# Side-chain recognition at the surface of a Sphingomonas response regulator

A histidine, able to both give and accept hydrogen bonds, sits among small helical residues on the target, a response regulator transcription factor from Sphingomonas. The starting design, a 69-residue, three-helix minibinder, spans this surface and a neighboring hydrophobic patch. All structures here are computed, and every outcome is judged from the modelled interface rather than measured.

Target sequence: MGDRFHAGLVADSHPLYRRGLASMIVKCFGAIAIHETASFSDALTTVSRNPNIKIAAIDLGLPDLLVWGGLGALAERSSQLRIVAIAPVADCKTVVDAMRAGAASVVAKDVTSTEMEDAFRRVATGEAYVPLAMQESPIEILPGKLAKNNNPLTTRQYEVLKLLAAGRSNKQIASDLTISEGTVKVHIAAAFRILGVHNRVNAAAALHREMQHVFA

Starting design: MLKELKNLILLEKAREVFYKLLQIYLKTGNEEAKDLAIDFFQLVYNNKKDDEIIEEAISHAEEAIKSLQ

Folding the sequences together gives this model.
């Protein structure tokens, strides 16, 4: 099944690289209209003005990415937008941070053109792509700042904590969110560590304090 | 020394679990697997020296993997 009549976006501040990436996307997707931007702010505007854009390749090195709220700001403008984060290197933290911020796929710049083409051909078929031979290097490129808000909790953690604070059991939360109980337990454990608590009562109190800071 | 060796073994097992969750996401597009991989990695990464937290995280993620496959 082809998405070849949709539009796409490439955002990268380097003109030659951006042009090459746009050409590769056209090659992989077929008859697609590609919008090119040199800044993240222009990418946000372009997506807002062109709701037919269904894929965006965003360079994580864009200088204004954080100023304009990170990848999350882009995801908020179009829920159907598939975001491909273009990372300088493939390491676990960068991949996780990009996915947490809303990327469905991550592609590293330091791969061959053949590897990059393979990644975008998979994306063109509707598949997700992330590098599986990732380095363990502690490269902190915009850690925790790829998202619009500075909220340490993910959307899923927030949903789980709200249900927990309402008195729902792990089994009830799993049913409510249509996920496994094991997944609920991981989300709770991760959220507790972020909030600095170790039981449900203290987690509910901590969540109420976080909610108050958001609206104060 | 023995504690350090146990910790390294747990971290390697956690890495295997993380990659398995990513593989499920890549093969199925299942957003639960994606969300789980993110939280699992962050939980382990931010608590690398706490074997109890790592062991518990692994156990829960493995439980989830059974239902995701």
């Amino acid at each position: 099944m082809g998405d070849r009549f949709h539009a796409g976006l490439v955002a990268d501040s380097h003109p030659l690289y951006r042009r090459g990436l746009a050409s590769m996307i056209v090659k992989c997707f077929g008859a697609i209209a590609i919008h090119e931007t040199a800044s993240f702010s222009d990418a946000l505007t372009t997506v807002s003005r062109n709701p037919n854009i269904k894929i965006a390749a965003i360079d994580l090195g864009l200088p204004d990415l954080l100023v304009w709220g990170g990848l999350g700001a882009l995801a908020e403008r179009s829920s159907q937008l598939r975001i491909v984060a273009i990372a300088p290197v493939a390491d676990c933290k960068t991949v996780v941070d990009a996915m947490r911020a809303g990327a469905a796929s991550v592609v590293a710049k330091d791969v061959t053109s053949t590897e990059m083409e393979d990644a975008f051909r998979r994306v063109a078929t509707g598949e997700a792509y992330v590098p599986l031979a990732m380095q363990e290097s502690p490269i902190e490129i915009l850690p925790g700042k790829l998202a619009k808000n500075n909220n340490p909790l993910t959307t899923r953690q927030y949903e789980v904590l709200k249900l927990l604070a309402a008195g729902r059991s792990n089994k009830q939360i799993a049913s409510d969110l249509t996920i496994s109980e094991g997944t609920v337990k991981v989300h709770i454990a991760a959220a507790f560590r972020i909030l600095g608590v170790h039981n449900r009562v203290n987690a509910a109190a901590a969540l109420h304090r976080e909610m108050q800071h958001v609206f104060a | 020394m023995l504690k350090e060796l146990k910790n390294l073994i747990l971290l390697e097992k956690a890495r295997e679990v993380f990659y398995k969750l990513l593989q499920i996401y890549l093969k199925t597009g299942n957003e639960e697997a994606k969300d789980l991989a993110i939280d699992f990695f962050q939980l382990v990464y931010n608590n690398k020296k706490d074997d109890e937290i790592i062991e518990e995280a692994i156990s829960h993620a493995e439980e989830a993997i059974k239902s995701l496959q």

Each mutant is made by swapping binder residues in the best design so far, and is compared with that design.

## 1. Positions 18, 34, 36 and 63

Swapping phenylalanine 18 to glutamate, lysine 34 to tyrosine, leucine 36 to methionine and glutamate 63 to alanine gives a far poorer predicted binder. No reliable pose emerges. The mutant puts charge where Phe18, in helix 1, covered target Cys92 and Val96, and removes helix 3's salt bridge to target Lys185. Either could be costly.

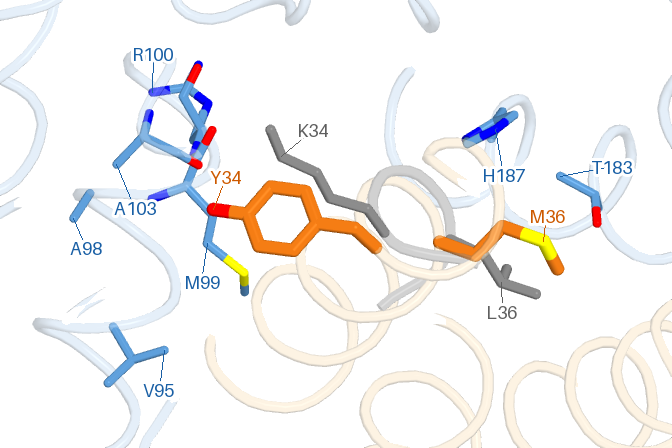
Tyr34 and Met36 are overlaid on the earlier pose near target Met99 and Thr183, with old side chains gray, new ones orange and target residues blue. Throughout, dashed lines are the polar contacts of just the one model drawn; some don't hold up in repeat predictions, and the text doesn't count them.

## 2. Positions 38, 47 and 57

With isoleucine 38 to valine, asparagine 47 to aspartate and alanine 57 to tryptophan, the mutant is a poorer predicted binder. Its placement is uncertain. Valine may not reach target Met99 and Arg100 from helix 2 as isoleucine did, and tryptophan in helix 3 may crowd target Val186.

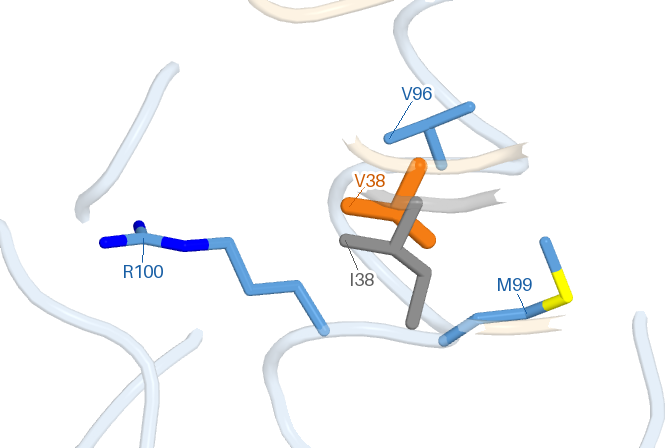
Isoleucine 38 to valine is overlaid on the earlier pose beside target Val96, Met99 and Arg100.

## 3. Positions 25, 26 and 67

A poorer predicted binder results from tyrosine 25 to phenylalanine, leucine 26 to aspartate and serine 67 to leucine. Without a dependable pose, the cause is inferred. Helix 1 loses the hydroxyl available to bond with the backbone of target Ala104, and gains a charge facing target Val130 and Leu132.

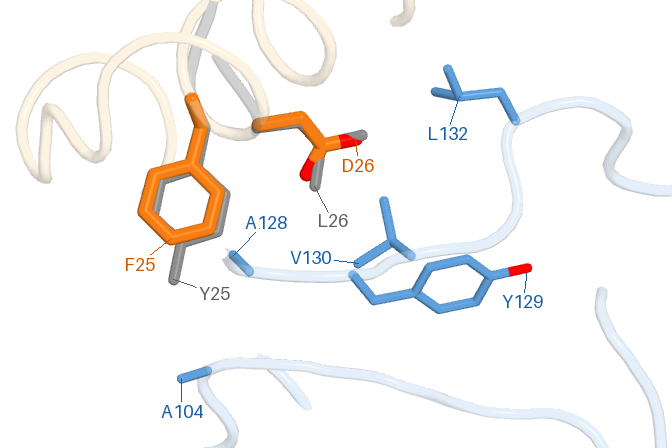
Phe25 and Asp26 are overlaid on the earlier pose near target Ala104, Ala128 and Leu132.

## 4. Positions 43 and 63

Leucine 43 to valine with glutamate 63 to serine makes a poorer predicted binder. The complex is ill defined. Both side chains shorten, which may weaken helix 2's packing on target Ala189 and Ala190 while forfeiting the salt bridge to target Lys185.

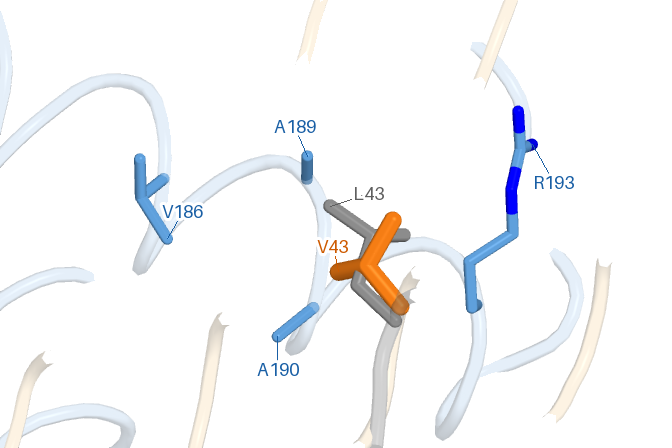
Leucine 43 to valine appears with target Val186, Ala189, Ala190 and Arg193.

## 5. Positions 18, 32, 35 and 38

This mutant combines phenylalanine 18 to leucine, glutamate 32 to alanine, aspartate 35 to glutamate and isoleucine 38 to lysine, and is a far poorer predicted binder. It finds no trustworthy pose. In helix 2, alanine cannot reproduce Glu32's hydrogen bonds to target Ser180 and Thr183, and Lys38 may be repelled by target Arg100.

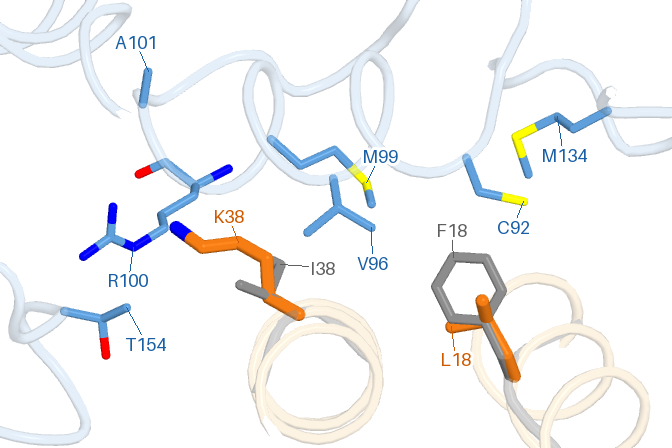
Leu18 and Lys38 are overlaid on the earlier pose near target Cys92, Val96 and Arg100.

## 6. Positions 41 and 42

Two helix 2 swaps, phenylalanine 41 to methionine and glutamine 42 to methionine, yield a poorer predicted binder. The pose is unreliable. Gln42 only grazed the target, but Phe41 lay against target Cys92, Lys93 and Val96, where a flexible chain may substitute badly for a flat ring.

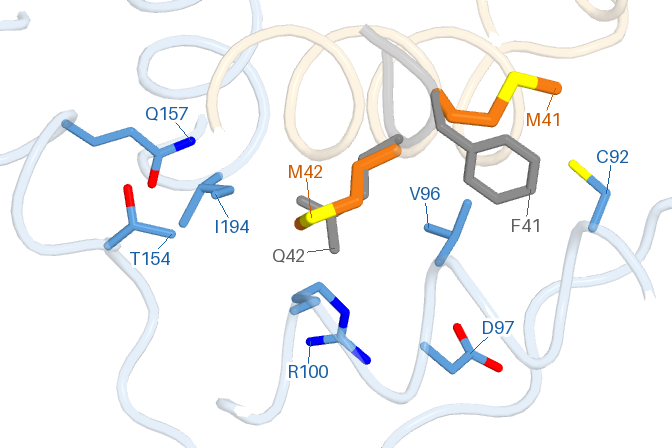
Met41 and Met42 appear with target Cys92, Val96, Asp97 and Arg100.

## 7. Positions 26, 36 and 60

Leucine 26 to alanine, leucine 36 to valine and histidine 60 to asparagine produce a better predicted binder. Val36 keeps the packing on target Thr183 and Val186, and Asn60, in helix 3, still meets target Lys185. Ala26 gives up most of leucine's contact, while binder Gln42 settles against target Val96. Smaller side chains may let the helices seat more comfortably, though no swap is isolated. All three are carried forward.

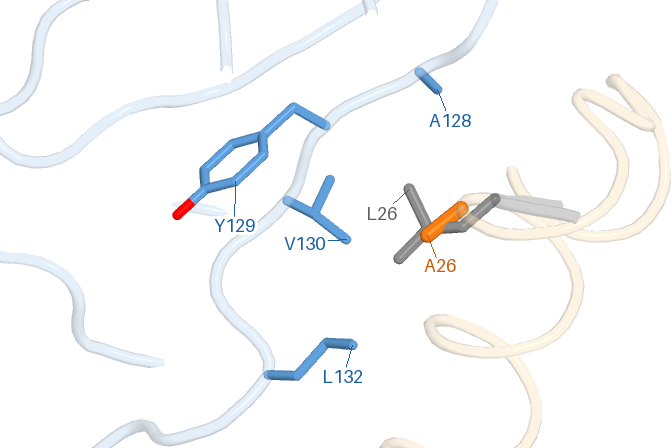
Leucine 26 to alanine appears beside target Ala128, Tyr129, Val130 and Leu132.

## 8. Positions 26, 38 and 42

Changing alanine 26 to glutamate, isoleucine 38 to glutamate and glutamine 42 to glutamate makes a far poorer predicted binder. No convincing complex forms. Ile38 covered target Val96, Met99 and Arg100, so burying a carboxylate there is a plausible penalty. The other two charges cannot be judged separately.

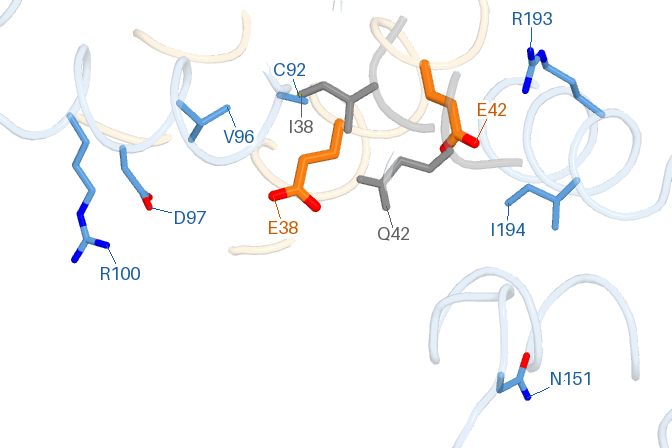
Glu38 and Glu42 appear with target Val96, Asp97 and Arg100.

## 9. Positions 11, 41, 48 and 49

The mutant carrying leucine 11 to valine, phenylalanine 41 to methionine, lysine 48 to phenylalanine and lysine 49 to tryptophan is a far poorer predicted binder. Its pose is unresolved. Losing the Phe41 ring is again a suspect, but the binder's loop also gains bulky aromatics, one replacing the Lys48 that touched target Ile141.

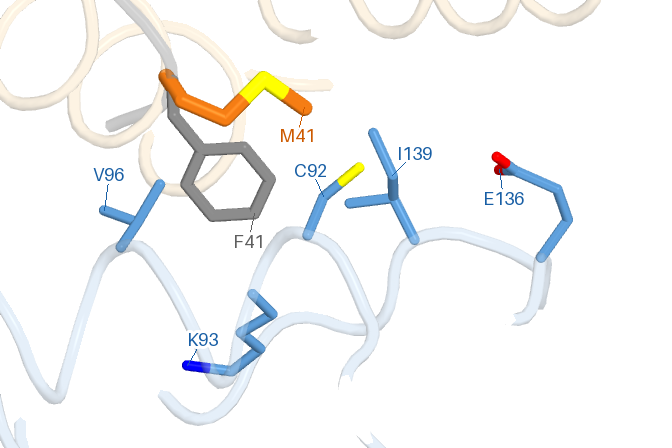
Phenylalanine 41 to methionine appears with target Cys92, Lys93 and Val96.

## 10. Positions 32, 49 and 63

After glutamate 32 to tyrosine, lysine 49 to arginine and glutamate 63 to leucine, the mutant is about as good a predicted binder as before. The pose shifts, however. Tyr32 and Leu63 lose the glutamates' hold around target Thr183 and Lys185, while the binder's N-terminus picks up target Leu195, Gly196 and Leu207, perhaps compensating. The swaps are not kept.

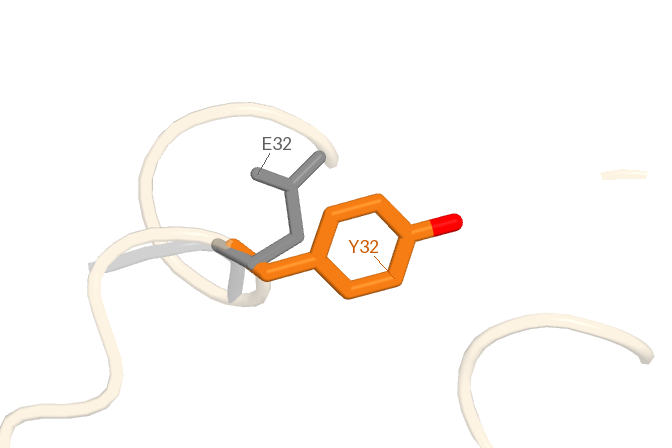
Glutamate 32 to tyrosine is shown with the old binder overlaid on the new pose and no target residue close enough to draw.

## 11. Positions 12, 26 and 43

Glutamate 12 to aspartate, alanine 26 to leucine and leucine 43 to glutamate leave a far poorer predicted binder. The model cannot place it reliably. Leu26 was accommodated in the starting design and Glu12 had no steady contact, so suspicion falls on the charge replacing Leu43 against target Ala189 and Arg193.

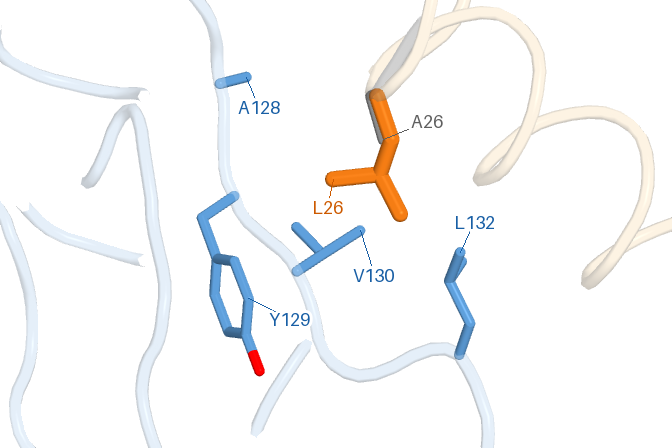
Alanine 26 to leucine is overlaid on the earlier pose near target Ala128, Val130 and Leu132.

## 12. Positions 11, 18, 25 and 64

Together, leucine 11 to glutamate, phenylalanine 18 to tyrosine, tyrosine 25 to phenylalanine and alanine 64 to leucine give a far poorer predicted binder. The pose is again doubtful. Helix 1 gains a hydroxyl facing hydrophobic target Val96 and loses one beside target Ala104. In helix 3, leucine may be too large where Ala64 fitted against target Gly182 and Thr183.

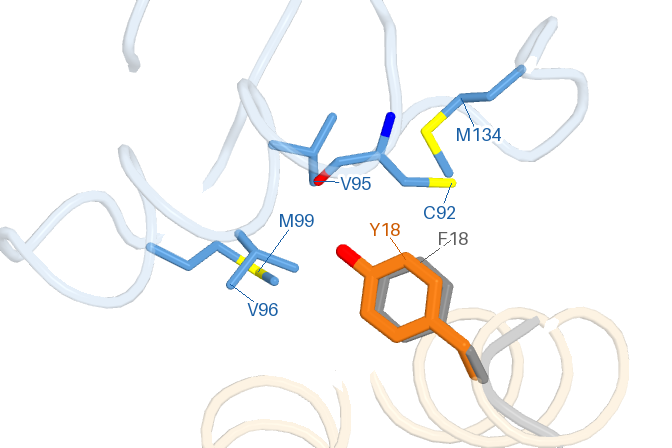
Phenylalanine 18 to tyrosine is overlaid on the earlier pose near target Cys92, Val96 and Met99.

## 13. Positions 34, 36 and 42

A far poorer predicted binder follows from lysine 34 to leucine, valine 36 to lysine and glutamine 42 to asparagine. Helix 2 carries all three, and no firm pose results. Lys36 would push charge against target Thr183 and Val186, while Asn42 may be too short to keep glutamine's hydrogen bond to target Asp97.

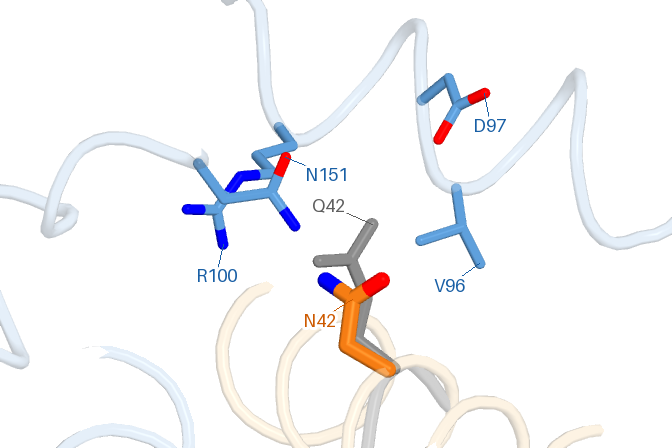
Glutamine 42 to asparagine is overlaid on the earlier pose near target Val96, Asp97 and Arg100.

## 14. Positions 11, 15 and 22

In helix 1, leucine 11 to tryptophan, arginine 15 to threonine and leucine 22 to phenylalanine make a far poorer predicted binder. Its position is unsettled. Threonine lacks arginine's reach and charge for target Glu136, and phenylalanine may overfill the space Leu22 occupied against target Met99.

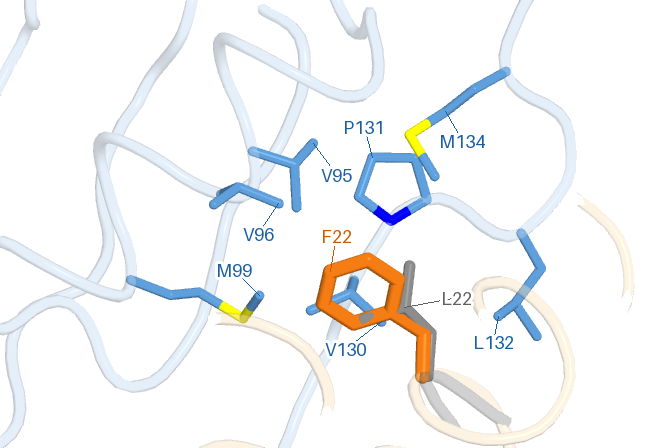
Leucine 22 to phenylalanine is overlaid on the earlier pose near target Met99, Val130 and Leu132.

## 15. Positions 15, 35, 39 and 48

With arginine 15 to isoleucine, aspartate 35 to proline, aspartate 39 to tyrosine and lysine 48 to leucine, the design becomes a far poorer predicted binder. No credible pose appears. Proline may distort helix 2, and tyrosine is bulky for the spot where Asp39 hydrogen-bonded to target Gln157 and His187.

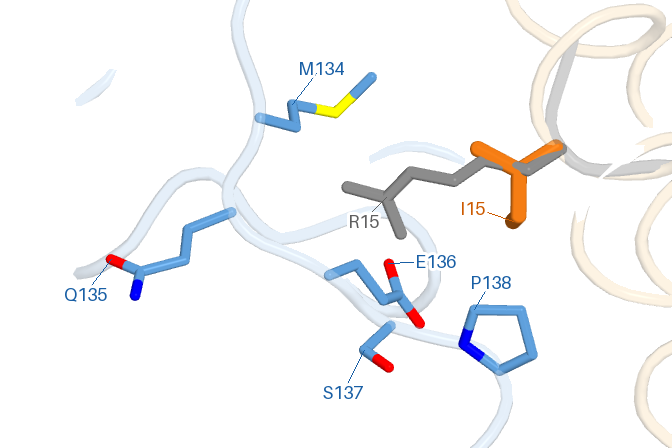
Arginine 15 to isoleucine is overlaid on the earlier pose near target Met134, Gln135 and Glu136.

## 16. Positions 1, 39 and 42

Methionine 1 to serine, aspartate 39 to serine and glutamine 42 to glutamate give a better predicted binder. Ser39 preserves the hydrogen bonds to target Gln157 and His187 and packs against Val186 and His187. Glu42 trades glutamine's contacts with target Val96 and Asp97 for a salt bridge to Arg100 and a hydrogen bond to Gln157. Position 1 has no steady contact, so the helix 2 pair probably accounts for the gain. Glu42 also appeared in mutant 8, suggesting that its companions there, or the neighboring Asp39, caused the trouble. All three swaps are retained.

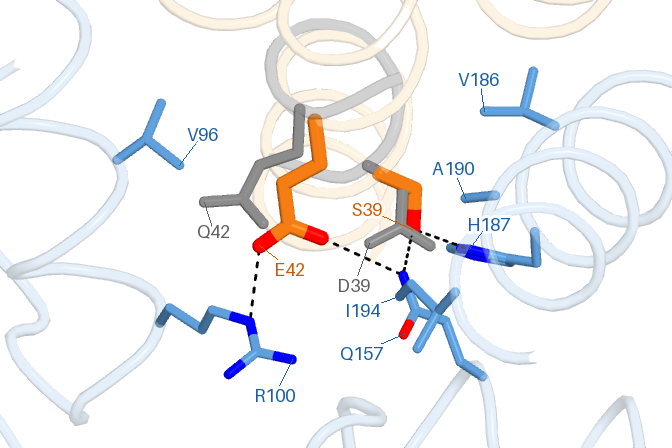
Ser39 and Glu42 appear with target Arg100, Gln157, Val186 and His187.

## 17. Positions 8, 30, 31 and 46

The mutant with leucine 8 to lysine, asparagine 30 to serine, glutamate 31 to glutamine and asparagine 46 to serine is a better predicted binder. None of these positions, spread over the first two helices and their connecting loop, steadily touches the target, so the effect seems indirect. Binder Arg15 gains a hydrogen bond to the backbone of target Gln135, and binder Glu32 exchanges target Arg156 and His187 for Ser180. All four swaps are kept.

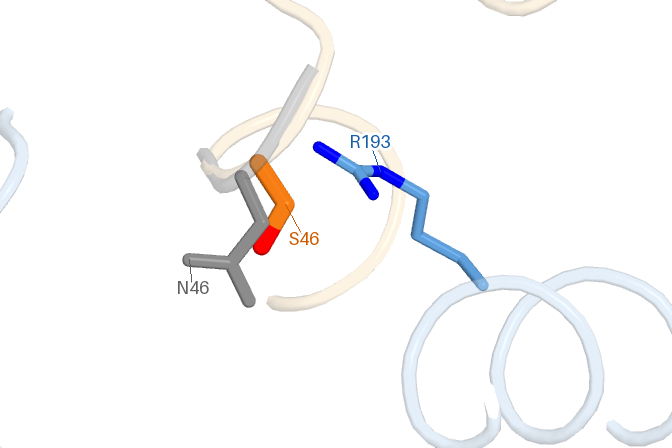
Asparagine 46 to serine appears near target Arg193.

## 18. Positions 27 and 67

Lysine 27 to arginine and serine 67 to alanine yield a better predicted binder. Position 27, in helix 1, makes no steady contact, and position 67 only brushes target Ser180 before and after. The contacts do not explain the gain, although alanine may stabilize the end of helix 3. Both swaps are adopted.

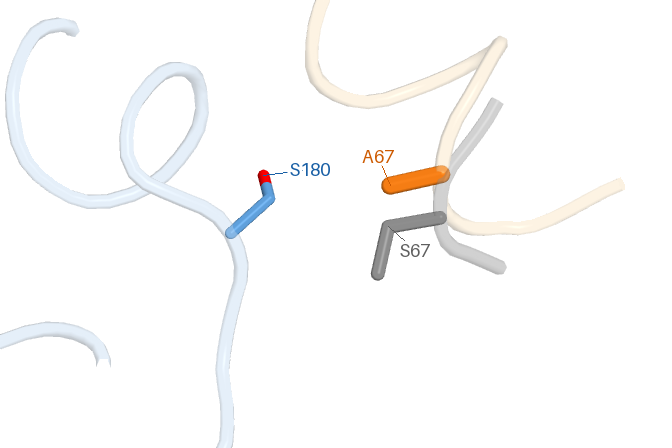
Serine 67 to alanine appears beside target Ser180.

## What the target asks of a binder

Mutant 18, which accumulates the swaps of mutants 7, 16 and 17, is the best overall. It is a far better predicted binder than the starting design, with a confidently modelled interface.

Final design: SLKELKNKILLEKAREVFYKLLQIYARTGSQEAKDVAISFFELVYSNKKDDEIIEEAISNAEEAIKALQ

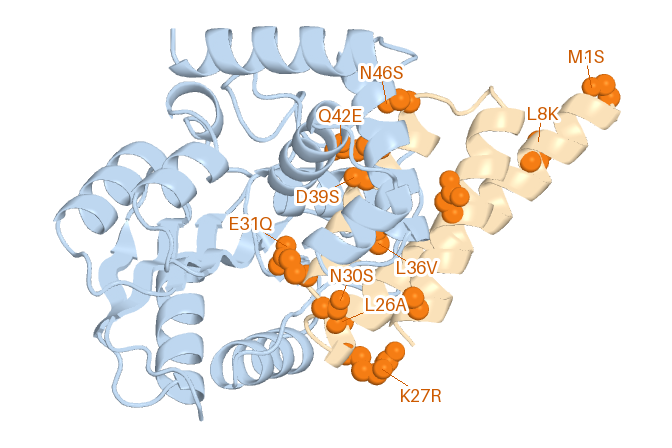
The final complex shows the target in pale blue, the binder in pale orange and side chains that differ from the start as orange spheres.

Because swaps came in groups, these preferences are inferences. The predictions favor hydrophobic cover over target Cys92, Val96 and Met99, supplied by binder Phe18, Phe41, Leu22 and Ile38. Along the target helix bearing His187, they favor compact Val36 and Ala64, with Leu43 against target Ala189 and Ala190.

Polar groups do best with a partner within reach: binder Ser39 with target Gln157 and His187, Glu42 with Arg100, Arg15 with Glu136, and Tyr25 with the Ala104 backbone. Binder Glu32 and Glu63 engage target Ser180 and Lys185 in this pose, although a shifted pose fares similarly without them.

The predictions argue against charge at binder positions 18, 26, 36, 38 and 43, loss of the Phe41 ring, extra bulk at 22, 39 or 64, and proline within helix 2.